# Designing a Minibinder for a Strand Surface of the ATP Synthase Epsilon Chain

An exposed sheet with a nonpolar center and a largely acidic rim sets a binder two chemical tasks. It must shield hydrocarbon from water, and it must do so without burying nearby carboxylates that lack a partner. The ATP synthase epsilon chain from Myxococcota presents such a site, approached here with a helical minibinder of 91 residues.

Target sequence: MADILMLEVTTPTGLALETEAEYVQAPSVQGEFGVLPNHLPVLAALKCGLMKYKANGQTHVACIGPGFIEAEPDRVIVLSDLFASPESIDVDEAKKELDEAVKTLAAYGERHEGPEYEELQRDIDWAQARIDCVAEADRLS

Starting binder: QDAREELRIRILSKFIIILERYVRESLPPEQAEPLLEMLDEARSTPDSSGRFKAFWLARVELRRHGVSTSQFIEEAEEAMEEAKEEVEEEQ

Modelled complex:
Amino acid sequence: MADILMLEVTTPTGLALETEAEYVQAPSVQGEFGVLPNHLPVLAALKCGLMKYKANGQTHVACIGPGFIEAEPDRVIVLSDLFASPESIDVDEAKKELDEAVKTLAAYGERHEGPEYEELQRDIDWAQARIDCVAEADRLS
Amino acid sequence: QDAREELRIRILSKFIIILERYVRESLPPEQAEPLLEMLDEARSTPDSSGRFKAFWLARVELRRHGVSTSQFIEEAEEAMEEAKEEVEEEQ
């Protein structure tokens, strides 16, 4: 039997994705790594970035925020703060958000700590991830 | 073998402690108690693999009650590293 796992992505608002997958490639804090059936970590931290998965012979991409990936015997659970598929992304809006956040961050000068700074950095990362997601989806098509 | 399950349990315990602190820092005791009980119930989910999913979703309820969890991921990364070191030293 071909090795297939159930991929599940859950955000604070609920279930964002559920599909069969031949593999999942996730943005870990130590670099991108692949997840195959029967070779899963107990738990690994994920950073904001692109998640790729192969379903029905096609490679798909989505963007996720910080979170974790957890192995179960017959599924992989991605726990993420944020999720977006490429078709749901308004890339022009994401670019505007990125530009505004970068400008705001630049106004902080050498102050690079505290809740407001960290929130701006997260906004930048998420806007960039959405832009990259659309670009990668175009390359895969 | 059982080291993998010990690591899961230790990580979840550390995560719950972090969220309990957020609750106590955000709310007076009488408003905090129901949320602290909810977190303890999430810890007790029978399926050890599903405990993280239940824990993750409990954040929605904390936010609905005015408890910020925006810094959780950063603190959790440190807690995971501590858990890994503790399990390794006990082996």

All structures and binding outcomes below are computational predictions, and none comes from an experiment.

At the outset, binder Phe15 in helix 1, Phe52 and Trp56 in helix 3, and Phe72 and Ile73 in helix 4 cover a patch that includes target Leu43, Phe68 and Leu79. At its edge, binder Lys53 and Arg59 pair with target Glu8 and Asp81, respectively. Each candidate carries replacements in the binder and is compared with the template, the best design up to that point.

## 1. Phenylalanine 52 to leucine

Changing phenylalanine 52 to leucine, in helix 3, is computed to be unfavorable. The original ring rests against target Leu43 and Glu70, whereas the candidate cannot be placed reliably on the target. Leucine is also nonpolar, so the size or flat shape of the ring probably matters. The starting design remains the template.

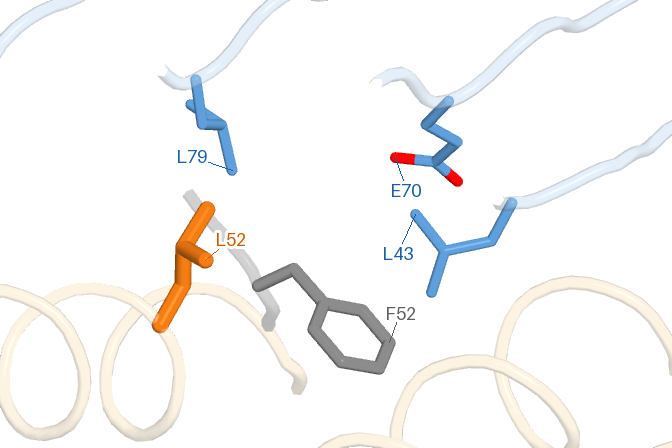
Phenylalanine 52 to leucine, with the old side chain in gray, the new one in orange, and target Leu43, Glu70 and Leu79 in blue. Each close-up shows one of several predicted models, with close polar atoms joined by dashes; the text goes by what most predictions agree on, which may be fewer bonds.

## 2. Phenylalanine 52 to methionine

The replacement of phenylalanine 52 to methionine is expected to hurt as well. No dependable bound arrangement emerges to show whether contact with target Leu43 and Glu70 survives. A flexible chain seems a poor substitute for the rigid ring, and Phe52 stays.

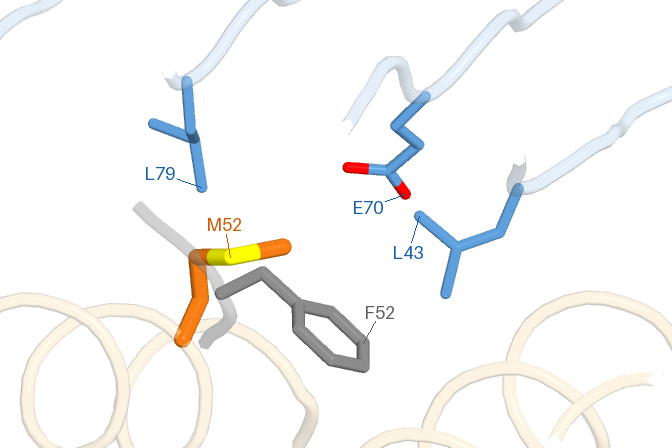
Phenylalanine 52 to methionine, beside target Leu43, Glu70 and Leu79.

## 3. Replacements at positions 56, 70 and 73

This candidate combines tryptophan 56 to phenylalanine, serine 70 to alanine and isoleucine 73 to methionine, and is computed to be unfavorable. In the template, Trp56 spans target Gly67, Phe68 and Leu79 through Asp81. From helix 4, Ile73 covers target Pro66 through Phe68, and Ser70 grazes target Arg122. Shrinking the broad indole may be costly, but the candidate's placement is uncertain and the replacements cannot be judged separately. The template is unchanged.

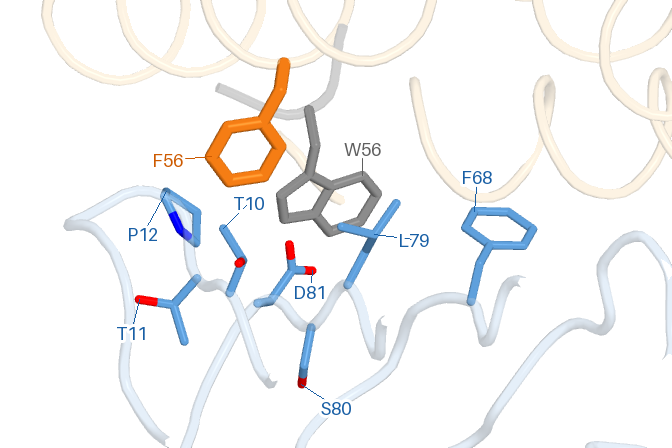
Tryptophan 56 to phenylalanine, superimposed on the template's pose, with target Thr10, Thr11, Pro12, Phe68, Leu79, Ser80 and Asp81.

## 4. Replacements at positions 52, 53 and 56

Together, phenylalanine 52 to tyrosine, lysine 53 to isoleucine and tryptophan 56 to glycine are expected to hurt. These helix 3 changes add a hydroxyl near target Leu43 and Glu70, remove the charge that pairs with target Glu8, and delete the indole. Glycine also tends to destabilize helices. Any of these could explain the lack of a credible pose, and the set is discarded.

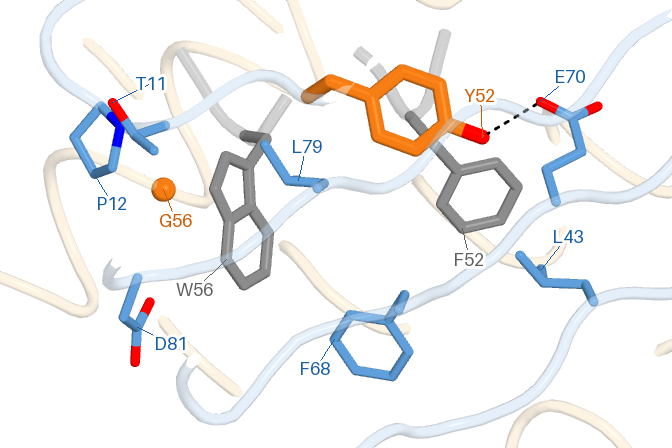
Phenylalanine 52 to tyrosine and tryptophan 56 to glycine, near target Pro12, Leu43, Phe68, Glu70, Leu79 and Asp81.

## 5. Replacements at positions 15, 52 and 71

A candidate with phenylalanine 15 to leucine, phenylalanine 52 to valine and glutamine 71 to histidine is computed to be unfavorable. The template's rings flank target Leu43, while Gln71 in helix 4 hydrogen-bonds to target Glu118. The new contacts are unresolved. Reduced nonpolar coverage is a plausible cause, though no single replacement is isolated, and none is kept.

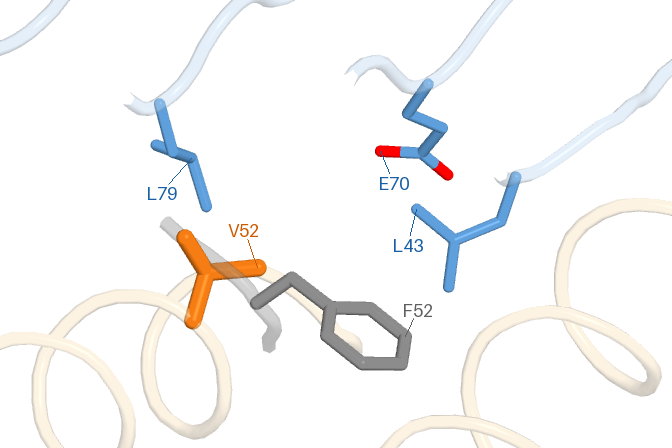
Phenylalanine 52 to valine, with target Leu43, Glu70 and Leu79.

## 6. Replacements at positions 48, 56 and 72

Serine 48 to valine, tryptophan 56 to tyrosine and phenylalanine 72 to leucine are jointly computed to be neutral. The binder shifts on the site. Position 48 trades a glancing contact with target Glu70 for one with Leu79, Tyr56 lies against target Pro12 and Asp81, and Leu72 gives up the contact with target Phe68.

Binder Phe52 moves from target Leu43 and Glu70 to Ser80, binder Lys53 loses its salt bridge, and binder Ser68 gains a hydrogen bond to target Glu118. Gains and losses apparently cancel, and the template stands.

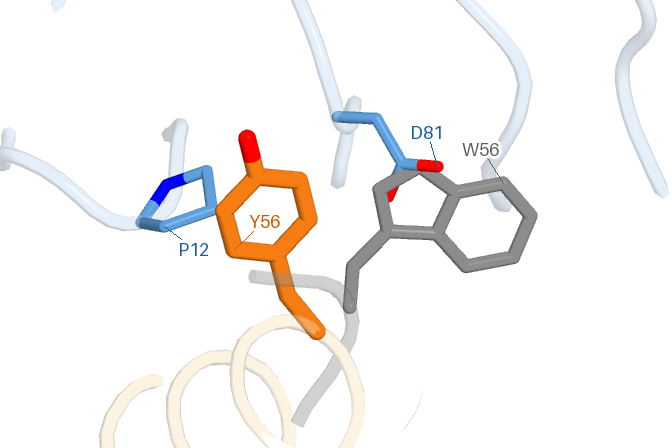
Tryptophan 56 to tyrosine, with the old binder overlaid on the new pose, beside target Pro12 and Asp81.

## 7. Leucine 57 to valine

In helix 3, leucine 57 to valine is expected to hurt. Leu57 has no persistent contact with the target, yet the candidate lacks a well-defined pose, so the contacts do not explain the result. Valine branches close to the backbone and may suit the helix less well. Leucine is retained.

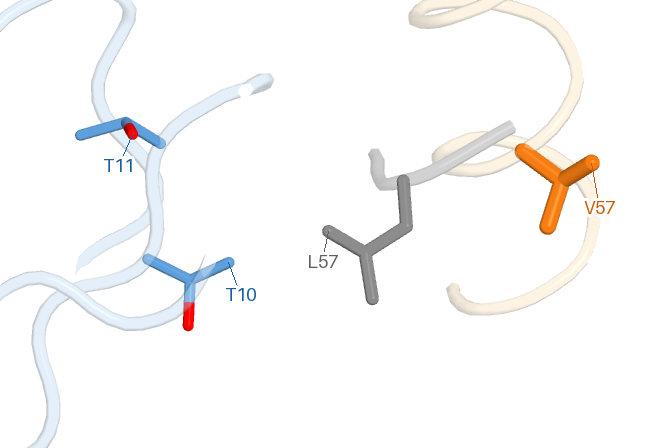
Leucine 57 to valine, superimposed on the template's pose, near target Thr10 and Thr11.

## 8. Phenylalanine 52 to valine

Taken alone, phenylalanine 52 to valine is computed to be unfavorable and is not adopted. Without the ring against target Leu43 and Glu70, placement again becomes uncertain. Leucine, methionine and valine have now each fallen short, which suggests that this position needs a broad aromatic face as well as hydrophobicity.

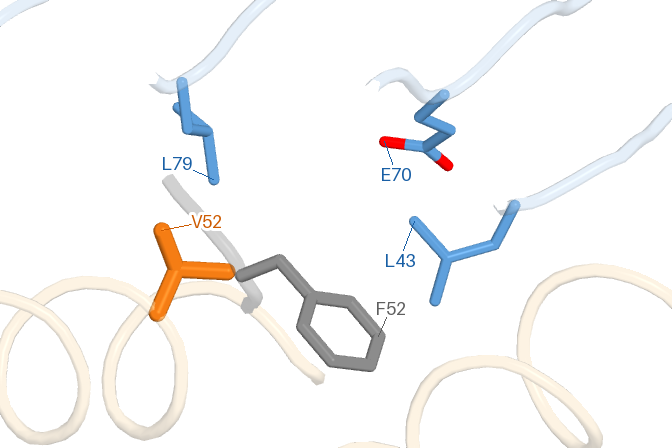
Phenylalanine 52 to valine as a single replacement, with target Leu43, Glu70 and Leu79.

## 9. Phenylalanine 15 to valine

Converting phenylalanine 15 to valine, in helix 1, is expected to hurt. The ring bridges target Leu43 and Phe68, and the candidate has no trustworthy pose. Valine is probably too short to span that gap, so the starting design is still the template.

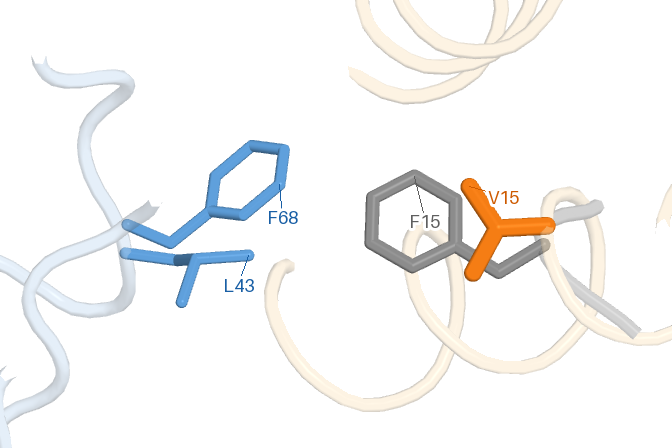
Phenylalanine 15 to valine, overlaid on the template's pose, with target Leu43 and Phe68.

## 10. Replacements at positions 5, 8 and 73

The combination of glutamate 5 to arginine, arginine 8 to lysine and isoleucine 73 to methionine is computed to be strongly favorable. In helix 1, Arg8 leans on target Val42, whereas Lys8 lies along target Leu43 and Glu70 and forms salt bridges with Glu70 and Glu72. Position 5, previously without a stable partner, now brushes target Pro41. Met73 keeps only target Phe68 among the isoleucine's neighbors. Binder Ser48 gains a hydrogen bond to target Glu70, while binder Gln71 loses its bond to target Glu118.

Better charge pairing along the acidic rim is a likely explanation, although the credit belongs to the set. This candidate becomes the template.

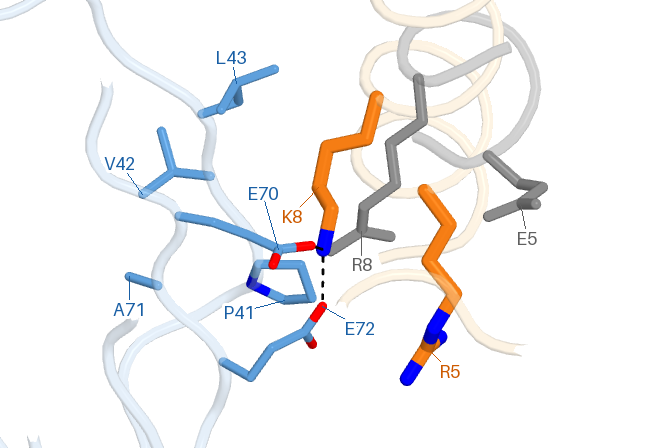
Arginine 8 to lysine and glutamate 5 to arginine, facing target Pro41 through Leu43 and Glu70 through Glu72.

## 11. Phenylalanine 15 to tryptophan

On the new template, phenylalanine 15 to tryptophan is expected to help. Here Phe15 reaches only target Phe68, but the indole also covers Leu43, Ala44 and Ala45. Considered alongside valine, this suggests that the position rewards a larger surface.

Nearby, binder Trp56 exchanges target Gly67 for Pro12, and target Phe68 gains binder Arg59 as a neighbor while losing Ala76. Binder Ser70 forms a hydrogen bond with target Arg122. Trp15 is carried forward.

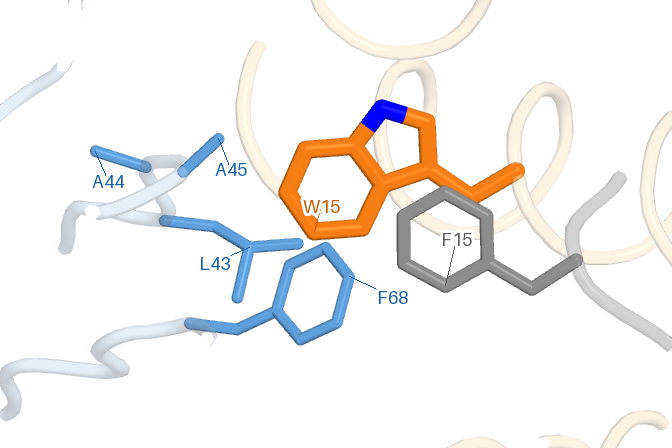
Phenylalanine 15 to tryptophan, with target Leu43, Ala44, Ala45 and Phe68.

## 12. Serine 48 to phenylalanine

Changing serine 48 to phenylalanine, in helix 3, is expected to help greatly. The serine only skims target Glu70 and Glu72, whereas the ring settles against target Leu43 and Glu70. It probably fills an underused space, covering the leucine and the hydrocarbon stem of the glutamate. Binder Arg4 and Arg5 also come to rest on target Pro41, although binder Leu12 leaves target Leu43. Phe48 joins the template.

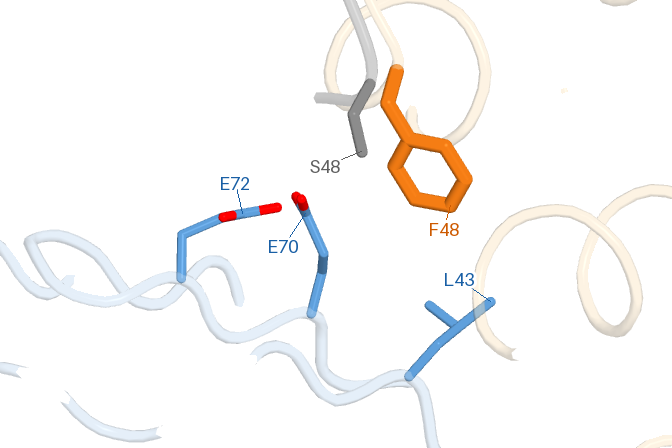
Serine 48 to phenylalanine, beside target Leu43, Glu70 and Glu72.

## 13. Serine 68 to arginine

In a binder loop, serine 68 to arginine is expected to make little difference. The serine's hydrogen bond to target Glu118 gives way to packing against target Pro115 and Glu119, with a salt bridge to the latter. Binder Ser70 takes over the bond to Glu118. A peripheral ion pair may barely repay the cost of ordering and desolvating an arginine. The template keeps Ser68.

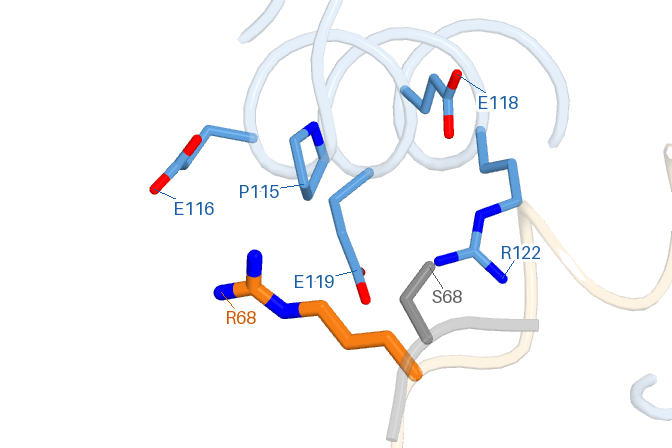
Serine 68 to arginine, with target Pro115, Glu116, Glu118, Glu119 and Arg122.

## 14. Lysine 8 to leucine

The single replacement lysine 8 to leucine is computed to be unfavorable. Leucine preserves packing against target Pro41, Val42 and Leu43, but loses all contact with target Glu70 and Glu72, including the salt bridges. Binder Arg4, Trp15 and Met80 also lose some packing, while binder Glu77 gains a hydrogen bond to target Gln30. Since the position's nonpolar partners remain, the well-placed charge is probably what is missed. Lys8 stays.

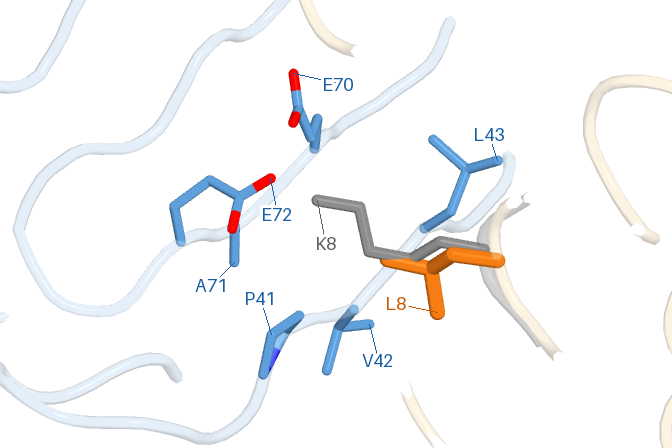
Lysine 8 to leucine, with target Pro41 through Leu43 and Glu70 through Glu72.

## 15. Replacements at positions 8, 70 and 80

Lysine 8 to alanine, serine 70 to aspartate and methionine 80 to tyrosine are together expected to hurt severely. Ala8 scarcely reaches target Leu43 and cannot form salt bridges. Binder Arg4 and Arg5 leave target Pro41, and Arg5 loses its pairing with target Glu72, which instead hydrogen-bonds to binder Ser49.

In helix 4, position 80 moves from target Ala44 and Ala45 to Gln30. Asp70 turns a hydrogen bond with target Arg122 into a salt bridge, but both it and binder Glu74 sit near the like charge of target Glu118. Lost packing, lost ion pairs and repulsion may all contribute, and the set is discarded.

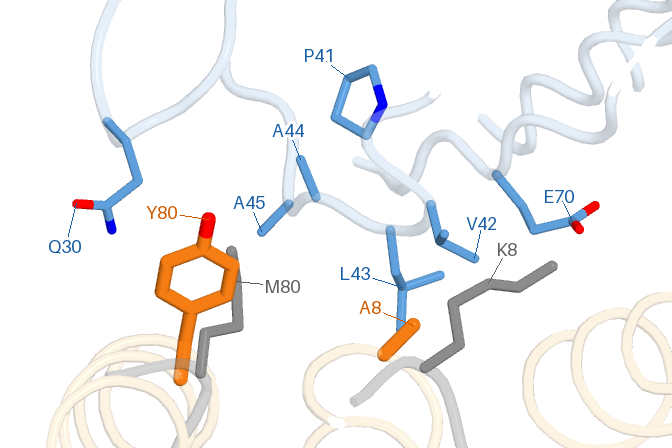
Lysine 8 to alanine and methionine 80 to tyrosine, with target Gln30, Pro41 through Ala45, and Glu70.

## 16. Glutamate 81 to glutamine

In helix 4, glutamate 81 to glutamine is computed to be neutral. The glutamate hydrogen-bonds to target Gln30, while glutamine finds no lasting partner. This outlying bond therefore appears to contribute little, and the template is unchanged.

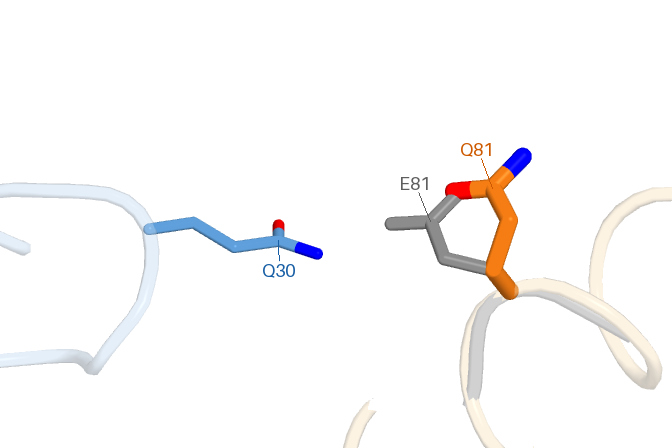
Glutamate 81 to glutamine, near target Gln30.

## The resulting design and what the site favors

Candidate 12 is the best design overall, and its predicted binding is far better than that of the start. It carries glutamate 5 to arginine, arginine 8 to lysine, phenylalanine 15 to tryptophan, serine 48 to phenylalanine and isoleucine 73 to methionine, and its interface is modelled with confidence.

Final binder: QDARRELKIRILSKWIIILERYVRESLPPEQAEPLLEMLDEARSTPDFSGRFKAFWLARVELRRHGVSTSQFMEEAEEAMEEAKEEVEEEQ

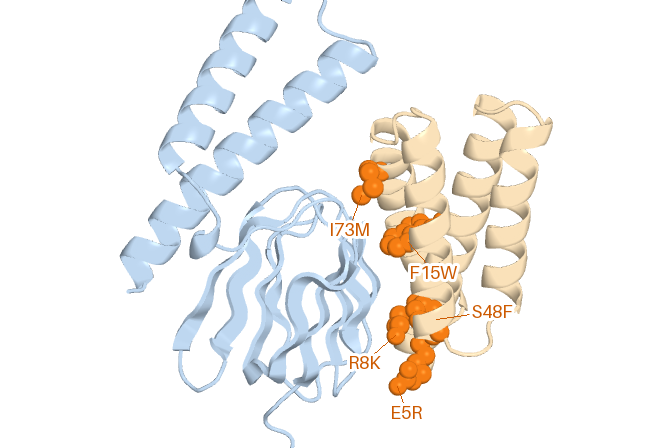
The whole final complex, with the target in pale blue, the binder in pale orange, and side chains that differ from the start as orange spheres.

The predictions favor broad aromatic coverage of target Leu43, Phe68 and their neighbors, with tryptophan at binder position 15 and phenylalanine at 48 and 52. Binder Trp56 extends this cover toward target Pro12 and Leu79, although no candidate isolates its contribution. At the rim, they favor lysine at binder position 8, whose hydrocarbon stem can pack while its charge reaches target Glu70 and Glu72. Binder Arg5, Lys53 and Arg59 also pair with rim acids, whereas changing the outlying polar contacts at binder positions 68 and 81 has little computed effect.

The predictions argue against aliphatic substitutes for the rings at binder positions 15 and 52, an uncharged residue at 8, and valine at 57. More tentatively, they discourage adding negative charge near target Glu118.